# Mutating a minibinder against a bacterial response regulatory domain

The target is a bacterial response regulatory domain-containing protein.

Target sequence: MTDETIILIAEDDFGHYALVKKNLWRSCVYSDILHFKDGQEILDFVFMRNSAGVRRQPNASYVLLLDIRMPKVDGVEVLTQIKQDKDLKNMPVIILTTTDDPQEVQRCYERGANLYITKPTDYNAFMDTVERLGHFLSIQSVKVPRVPMASEMAGISG

Starting binder sequence: MSNMEFARAELARLGLDGLESKLKEYVEEALRKGKFDFSNFAKRVYEDYPDATDEEIEDMLYFAYVWAHENQ

The two are predicted to dock like this:
Amino acid sequence: MTDETIILIAEDDFGHYALVKKNLWRSCVYSDILHFKDGQEILDFVFMRNSAGVRRQPNASYVLLLDIRMPKVDGVEVLTQIKQDKDLKNMPVIILTTTDDPQEVQRCYERGANLYITKPTDYNAFMDTVERLGHFLSIQSVKVPRVPMASEMAGISG
Amino acid sequence: MSNMEFARAELARLGLDGLESKLKEYVEEALRKGKFDFSNFAKRVYEDYPDATDEEIEDMLYFAYVWAHENQ
Repeated sequence: MTDETIILIAEDDFGHYALVKKNLWRSCVYSDILHFKDGQEILDFVFMRNSAGVRRQPNASYVLLLDIRMPKVDGVEVLTQIKQDKDLKNMPVIILTTTDDPQEVQRCYERGANLYITKPTDYNAFMDTVERLGHFLSIQSVKVPRVPMASEMAGISG
Repeated sequence: MSNMEFARAELARLGLDGLESKLKEYVEEALRKGKFDFSNFAKRVYEDYPDATDEEIEDMLYFAYVWAHENQ
């Protein structure tokens, strides 16, 4: 992961956001992190609607960590809109959420999710999961791409 | 670096190392009630420190979370 890759975290629970952010930081993921507390905020950002006050940077790479359960616009709808857009569809979207319902998992992959990660309820499993995600993100090759290209991140195999 | 060493270092980076014993007190109170409930704990920290920045609250929550789970 280079300093030019920005991690977007769409998560309505500030405590969960804090845990993910600090564990990525601990895993040597030092990229800028932007937080979006609902589905509307993340959509406004990626589509440059500017209602959130933060502007997408030209030629930056983005990776989105997306919770499904959010107010206003849920994560499946966020995923769908991003992956239907010709400019955004190559941005990697990693689902990080509490449910492991196989139908939900299948639906997210059908909608173009690059990876689906269930947040473990066990402390050690959760810390291990985020640590492994951080290592994967830190070793991925990331171009300084044209906005909104999320470059060459094709998907994460375990 | 252990989880606890990292959490303490992050708290100190923001000058919040003076809160360590208070955060431990909050966690110990929650554990005496039979379980640590992170969501309710996070809400309490946010309510008790309304002038704290988001980054400060993040470090306080992370410290308490790590301490609670490594001292059960």

Every structure and outcome here reflects a computed view of the interface, with nothing measured at the bench.

## Round 1: Ser2Tyr

Q: Binder Ser2, in the opening loop, only grazes target Arg26. Is predicted binding impaired by Ser2Tyr?

A: Yes, it is impaired relative to the starting design, which remains the running best. The variant has no reliable placement on the target, and serine's faint contact does not explain why.

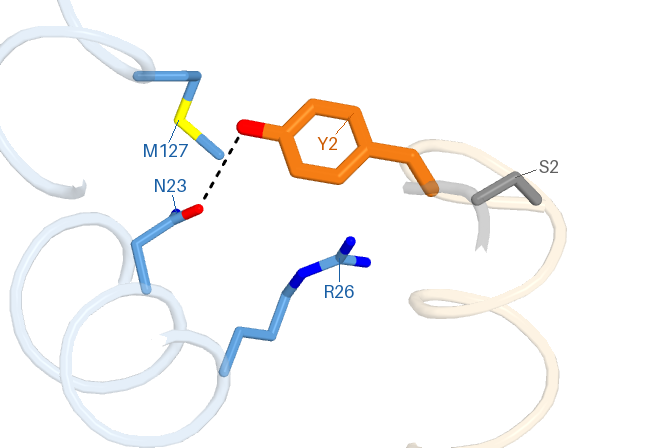
Ser2Tyr near target Asn23, Arg26 and Met127, with the old side chain gray, the new one orange and target residues blue. In every panel, a dashed line is a polar contact in that particular model; the description keeps to bonds found in a majority of the models.

## Round 2: Phe6Leu

Q: Phe6, in the binder's first helix, rests against target Trp25 and Arg26. Is Phe6Leu predicted to be beneficial, detrimental or neutral?

A: Detrimental, so Phe6 stays. No dependable bound arrangement emerges. Leucine is still hydrophobic, but it probably cannot replace the broad, flat surface that a ring offers to tryptophan and arginine.

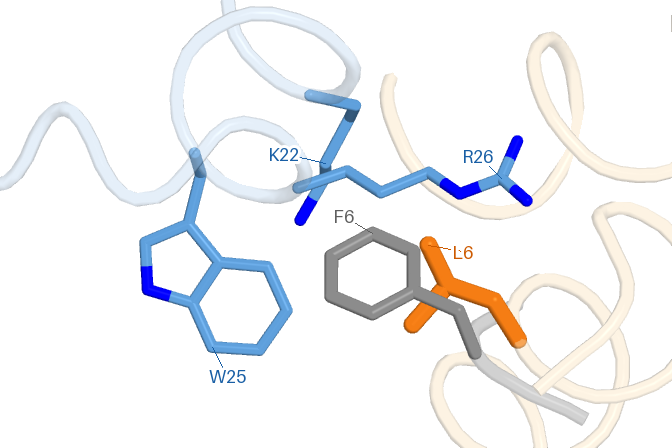
Phe6Leu beside target Lys22, Trp25 and Arg26.

## Round 3: Tyr65Met

Q: Tyr65, in binder helix 4, lies against target Leu19 and Tyr123. Judge the Tyr65Met variant: does modelled binding drop?

A: Yes, it drops, and the mutation is set aside. The binder's position becomes uncertain. A flexible methionine may cover this hydrophobic patch less well than a rigid aromatic ring.

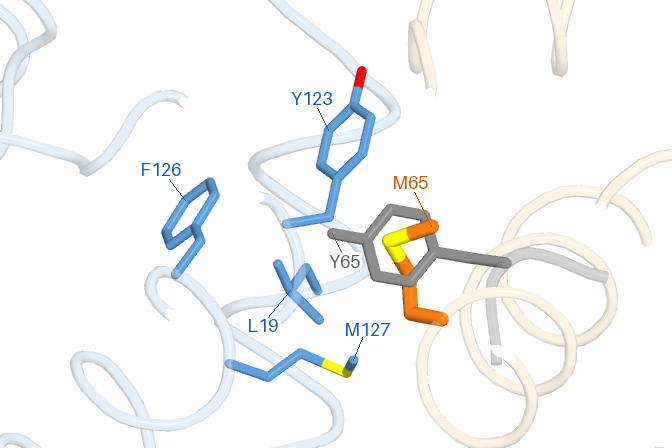
Tyr65Met with target Leu19, Tyr123, Phe126 and Met127.

## Round 4: Asn3Ile

Q: Asn3, in binder helix 1, hydrogen-bonds to target Arg26 and Tyr123. Asn3Ile: good idea or bad idea for binding?

A: Neither, really. Predicted binding holds steady, and the running best keeps Asn3. Isoleucine trades the hydrogen bonds for packing against target Arg26. Binder Glu58 gains contact with target Tyr17, while binder Met1 loses its backbone bond to target Arg26 and binder Glu70 its packing against target Tyr123. The gains and losses may cancel.

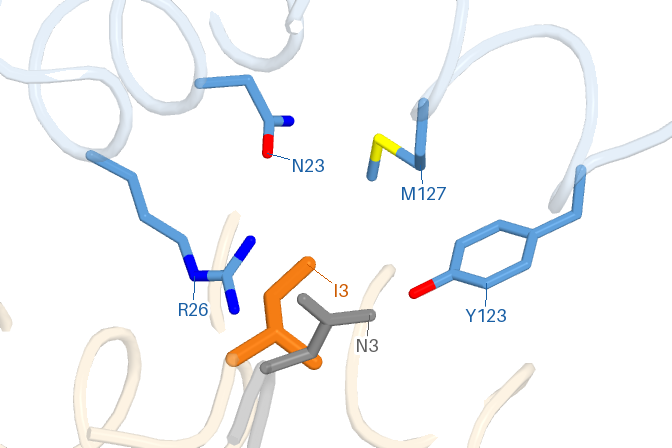
Asn3Ile among target Asn23, Arg26, Tyr123 and Met127.

## Round 5: Asp59Glu

Q: Asp59, in binder helix 4, forms a salt bridge with target Lys22. How does Asp59Glu fare compared with the running best?

A: It fares worse in the prediction and is not kept. Its contacts cannot be read with confidence. Since the charge is unchanged, the extra methylene may put the carboxylate in a poorer position to meet the lysine.

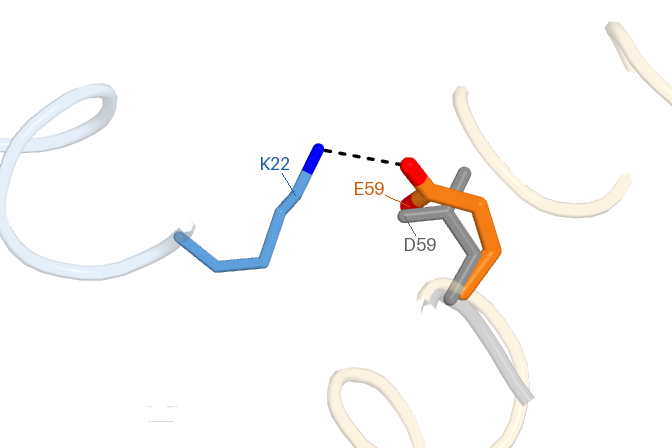
Asp59Glu next to target Lys22.

## Round 6: Glu70Trp

Q: Glu70, late in binder helix 4, leans on target Tyr123 and hydrogen-bonds to it. Is predicted binding impaired by Glu70Trp?

A: Yes, it is impaired, so Glu70 remains. No convincing complex forms in the prediction. Tryptophan offers ample surface but cannot accept a hydrogen bond as a carboxylate does, which may be what matters here.

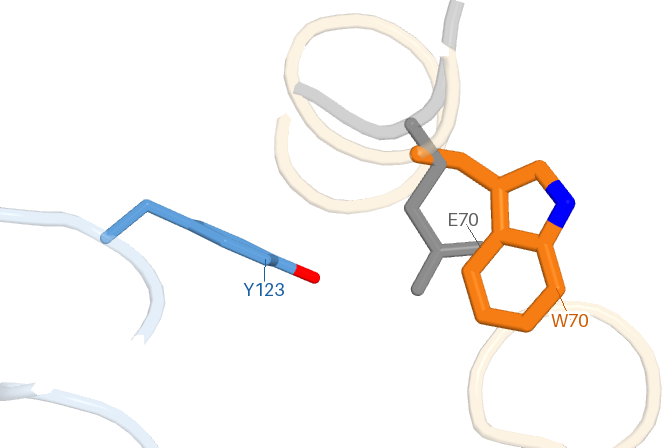
Glu70Trp laid onto the earlier design's pose, beside target Tyr123.

## Round 7: Glu58Tyr

Q: Glu58, in binder helix 4, touches target Phe14, Ala18 and Lys21, forming a salt bridge with the lysine. Which label suits Glu58Tyr: beneficial, detrimental or neutral?

A: Detrimental to computed binding, and the running best is unchanged. The variant's docking is uncertain. Losing the negative charge is a plausible cause, though the ring's bulk could also contribute.

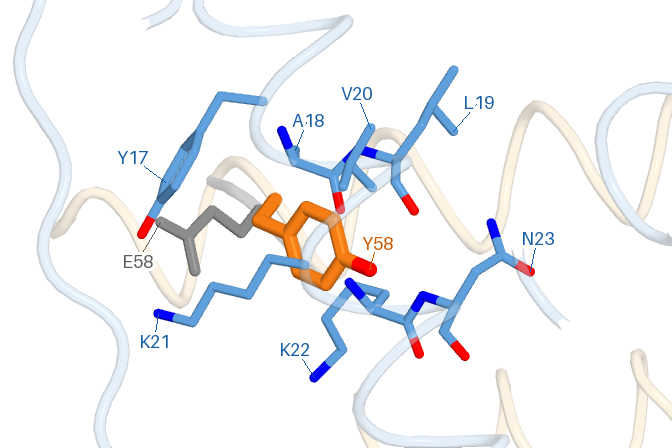
Glu58Tyr overlaid on the earlier design's pose, with target residues Tyr17 through Asn23.

## Round 8: Asp59Tyr

Q: Binder Asp59 pairs its charge with target Lys22. Judge the Asp59Tyr variant: does expected binding drop?

A: Yes, it drops, and Asp59 is retained. There is no trustworthy pose to inspect, but a neutral tyrosine cannot make the salt bridge. Together with Asp59Glu, this suggests that the site prefers a side chain that is both short and acidic.

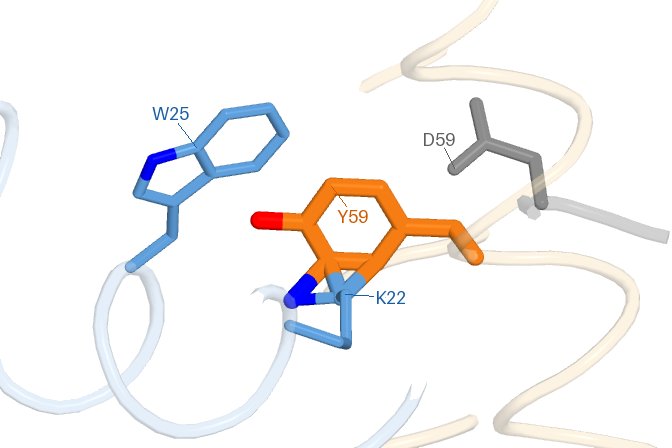
Asp59Tyr near target Lys22 and Trp25.

## Round 9: Phe38Arg

Q: Phe38, in binder helix 3, sits against target Gly15 and Leu19. Phe38Arg: good idea or bad idea for binding?

A: Bad idea; predicted binding drops, and the mutation is discarded. The binder finds no well-defined seat. A long, positively charged side chain may be hard to accommodate so close to this nonpolar stretch of target helix.

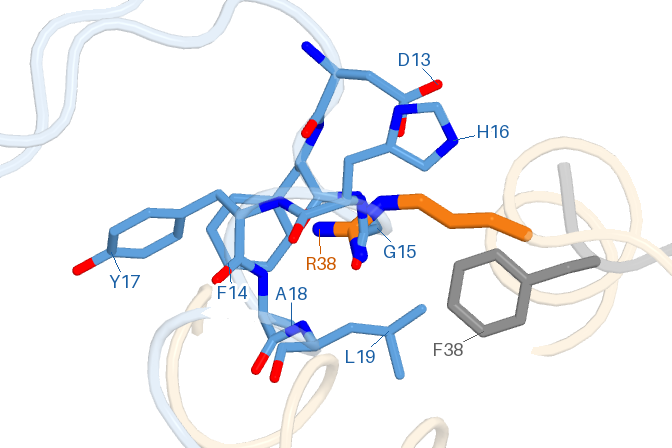
Phe38Arg placed on the earlier design's pose, with target residues Asp13 through Leu19.

## Round 10: Glu58Gln

Q: Binder Glu58 meets target Phe14 and Ala18 and pairs with target Lys21. How does Glu58Gln compare with the running best?

A: It is predicted to fare worse, so Glu58 stays. The bound geometry is unresolved. Glutamine has nearly the shape of glutamate without its charge, which points to the salt bridge as the important feature.

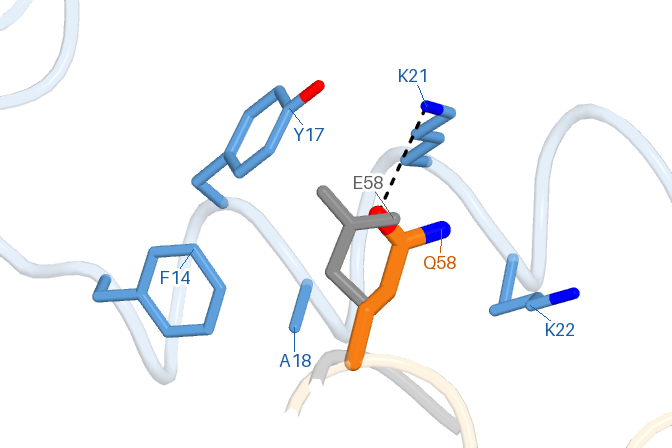
Glu58Gln with target Phe14, Tyr17, Ala18, Lys21 and Lys22.

## Round 11: Asn3Gln

Q: Binder Asn3 makes hydrogen bonds with target Arg26 and Tyr123. Is modelled binding impaired by Asn3Gln?

A: No, it is preserved, though the running best stays as it is. The longer amide hydrogen-bonds to target Asn23 instead and lies along target Arg26, while binder Glu70 loses its packing against target Tyr123. As with isoleucine, different contacts seem to serve about equally well.

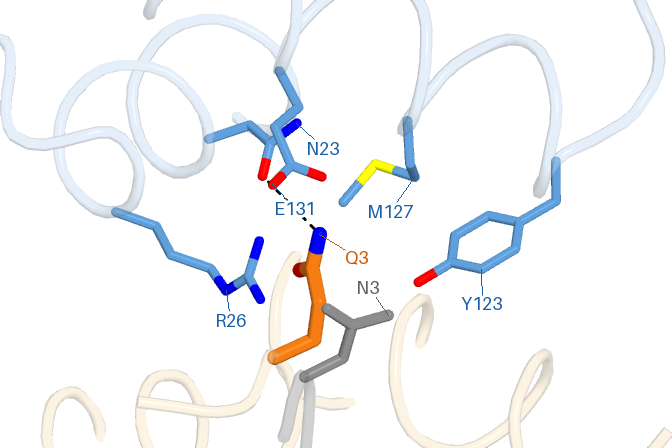
Asn3Gln among target Asn23, Arg26, Tyr123, Met127 and Glu131.

## Round 12: Phe6Val

Q: The ring of binder Phe6 contacts target Trp25 and Arg26. Choose one label for Phe6Val: beneficial, detrimental or neutral.

A: Detrimental, by prediction, and Phe6 is kept. The variant cannot be placed with any assurance. Valine is smaller even than leucine, and both results suggest that this site needs the reach or flat face of a ring.

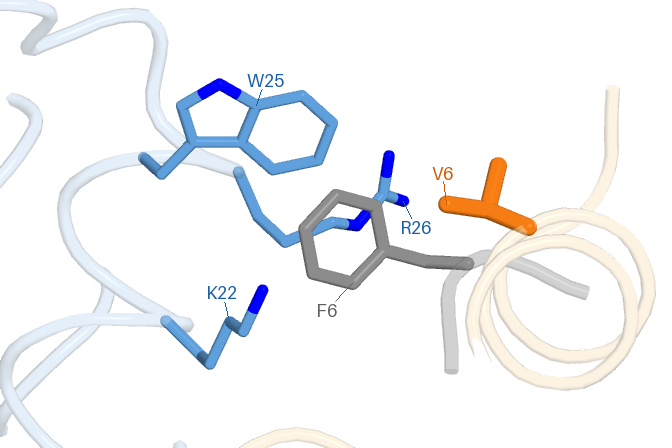
Phe6Val beside target Lys22, Trp25 and Arg26.

## Round 13: Glu58Arg

Q: Binder Glu58 bridges to target Lys21 while touching target Phe14 and Ala18. Judge the Glu58Arg variant: does computed binding drop?

A: Yes, it drops, so the mutation is not carried forward. No clear binding mode appears. Reversing the charge removes the attraction to the lysine and probably adds repulsion.

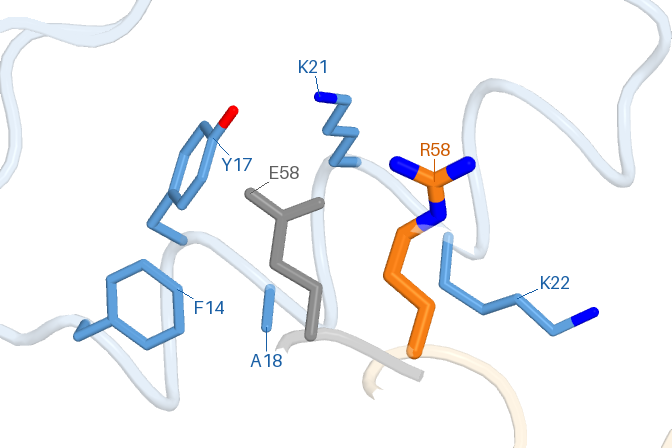
Glu58Arg with target Phe14, Tyr17, Ala18, Lys21 and Lys22.

## Round 14: Tyr62Ile

Q: Tyr62, in binder helix 4, nestles against target Leu19, Lys22 and Met127. Tyr62Ile: good idea or bad idea for binding?

A: Bad idea; expected affinity falls, and Tyr62 remains. The modelled interface is too uncertain to describe. Tyrosine spans residues from separate helical stretches of the target, a gap that the shorter, branched isoleucine likely cannot cover.

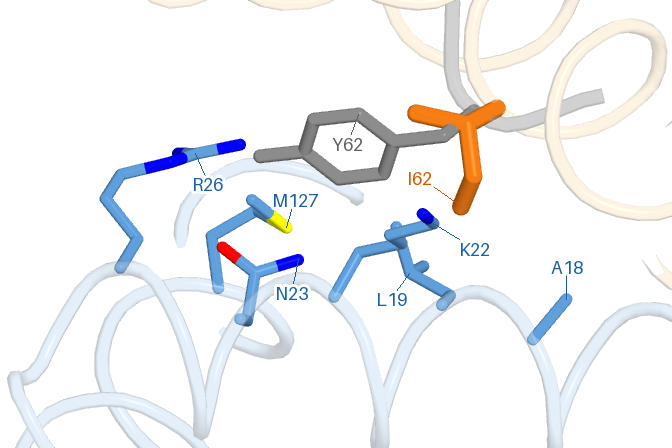
Tyr62Ile among target Ala18, Leu19, Lys22, Asn23, Arg26 and Met127.

## Round 15: Met1His

Q: Met1, in the binder's opening loop, makes a backbone hydrogen bond to target Arg26. How does Met1His fare compared with the running best?

A: About equally in the prediction, and Met1 stays. Histidine makes the same bond. Because that contact uses the main chain, the side chain probably matters little.

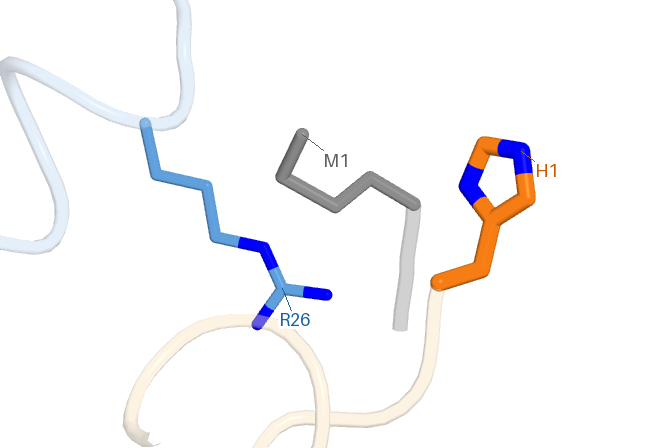
Met1His next to target Arg26.

## Round 16: Phe38Ser

Q: Binder Phe38 presses against target Gly15 and Leu19. Is predicted binding impaired by Phe38Ser?

A: Not at all; it is greatly enhanced, and this variant becomes the running best. Serine only brushes target Gly15, His16 and Leu19. Binder Ser2 gains a backbone hydrogen bond to target Arg26, and binder Leu61 loses contact with target Phe14.

These contacts hardly explain so large a gain. Given that arginine fares worse here, one possibility is that a small residue relieves crowding against the target helix.

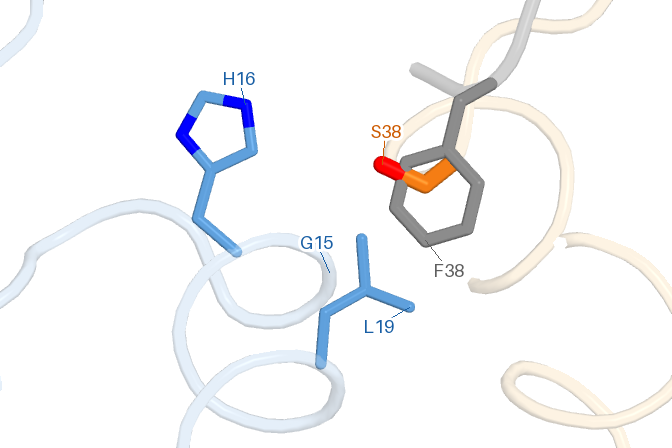
Phe38Ser near target Gly15, His16 and Leu19.

## Round 17: Glu58Leu

Q: In the binder carrying Ser38, Glu58 touches target Ala18 and Lys21 and keeps its salt bridge to the lysine. Is Glu58Leu beneficial, detrimental or neutral?

A: Strongly detrimental to predicted binding, so the running best keeps Glu58. No credible docked structure results. Leucine, like tyrosine, glutamine and arginine, lacks the negative charge, and hydrophobic surface apparently cannot make up for it.

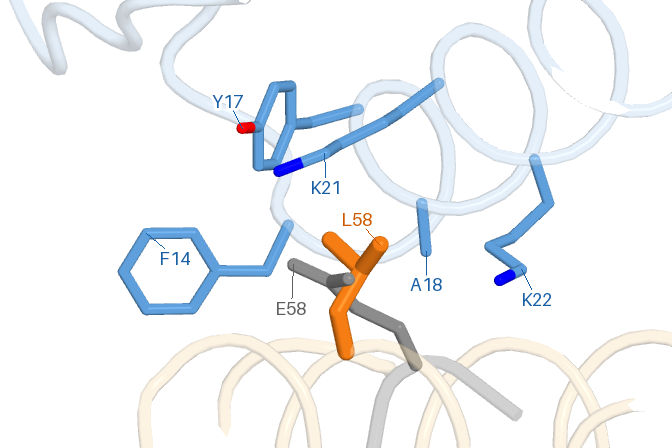
Glu58Leu with target Phe14, Tyr17, Ala18, Lys21 and Lys22.

## Round 18: Leu61Trp

Q: Leu61, in binder helix 4, now rests on target Gly15. Judge the Leu61Trp variant: does modelled binding drop?

A: No, it climbs sharply, and Trp61 joins Ser38 in the running best. Tryptophan covers target Phe14, Gly15 and Leu19 and hydrogen-bonds to the backbone of that glycine. Binder Ser38 and Ala42 also gain contact with target Phe14.

Glycine leaves the target backbone accessible, which likely suits a flat indole ring with an NH to donate. Ser38 may leave room for the ring, but Trp61 is not tested alongside Phe38.

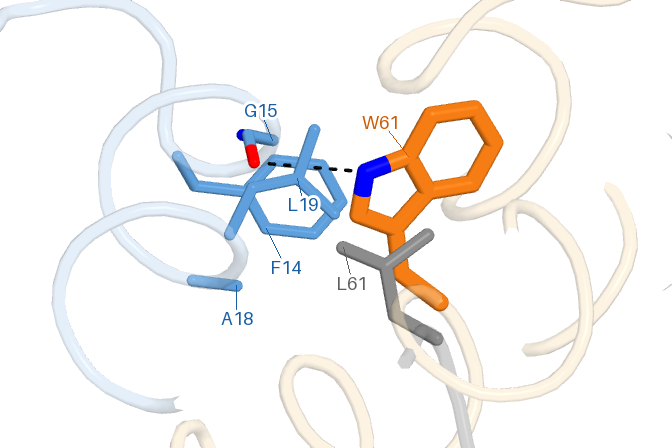
Leu61Trp beside target Phe14, Gly15, Ala18 and Leu19.

## Round 19: Glu70Ala

Q: Binder Glu70 still lies against target Tyr123 and hydrogen-bonds to it. Glu70Ala: good idea or bad idea for binding?

A: Bad idea; predicted binding drops, and Glu70 is retained. Alanine makes no lasting contact with the target. With both a small and a large replacement faring worse, glutamate's hydrogen bond is likely worth keeping.

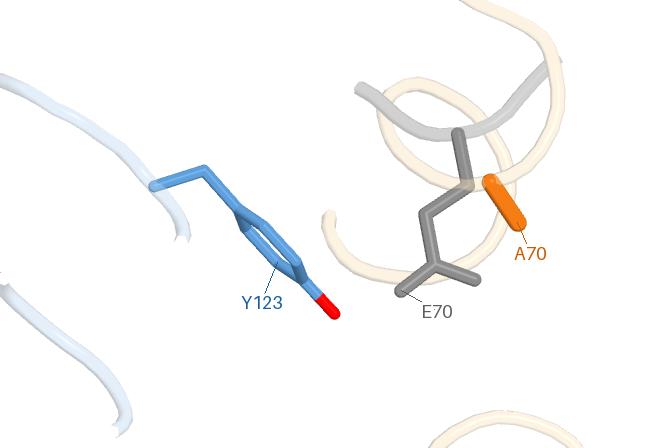
Glu70Ala near target Tyr123.

## The overall best: Phe38Ser with Leu61Trp

The top-ranked variant carries Phe38Ser and Leu61Trp. It is predicted to bind far better than the starting design, and its interface is modelled with confidence.

Final binder sequence: MSNMEFARAELARLGLDGLESKLKEYVEEALRKGKFDSSNFAKRVYEDYPDATDEEIEDMWYFAYVWAHENQ

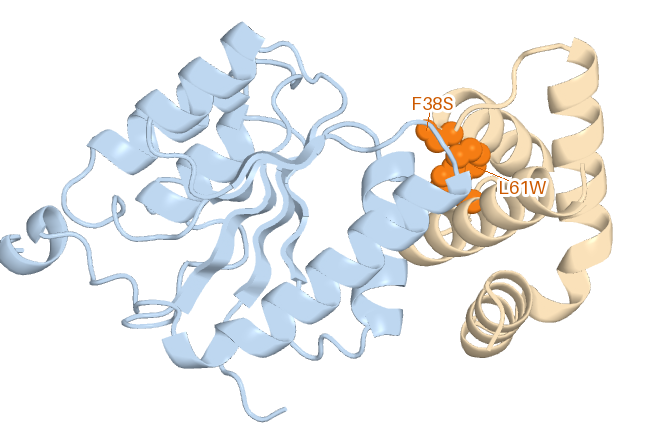
The whole final complex, with the target pale blue, the binder pale orange and the Phe38Ser and Leu61Trp side chains as orange spheres.

## What this target wants from a binder

The predictions favor an aromatic face on binder helix 4. Trp61, Tyr62 and Tyr65 all meet target Leu19, and between them reach target Phe14, Gly15, Lys22, Tyr123 and Met127. Binder Phe6 adds a ring against target Lys22 and Arg26 in the final complex. The non-aromatic replacements tried at binder positions 6, 62 and 65 all rank lower.

They also favor well-placed acids: binder Glu58 for target Lys21, the short binder Asp59 for target Lys22, and binder Glu70 for a hydrogen bond to target Tyr123. Binder Glu10 also pairs with target Lys22, though its contribution is untested.

At binder position 38, they favor a small serine over phenylalanine or arginine. In the final complex it hydrogen-bonds to target Asp13 and touches target Phe14. Binder positions 1 and 3 tolerate the mutations tried, whereas position 2 does not accept tyrosine.

For predicted binding, the changes to avoid are stripping out the contact rings, removing the acids at binder positions 58, 59 and 70, lengthening Asp59 and placing bulk at position 38.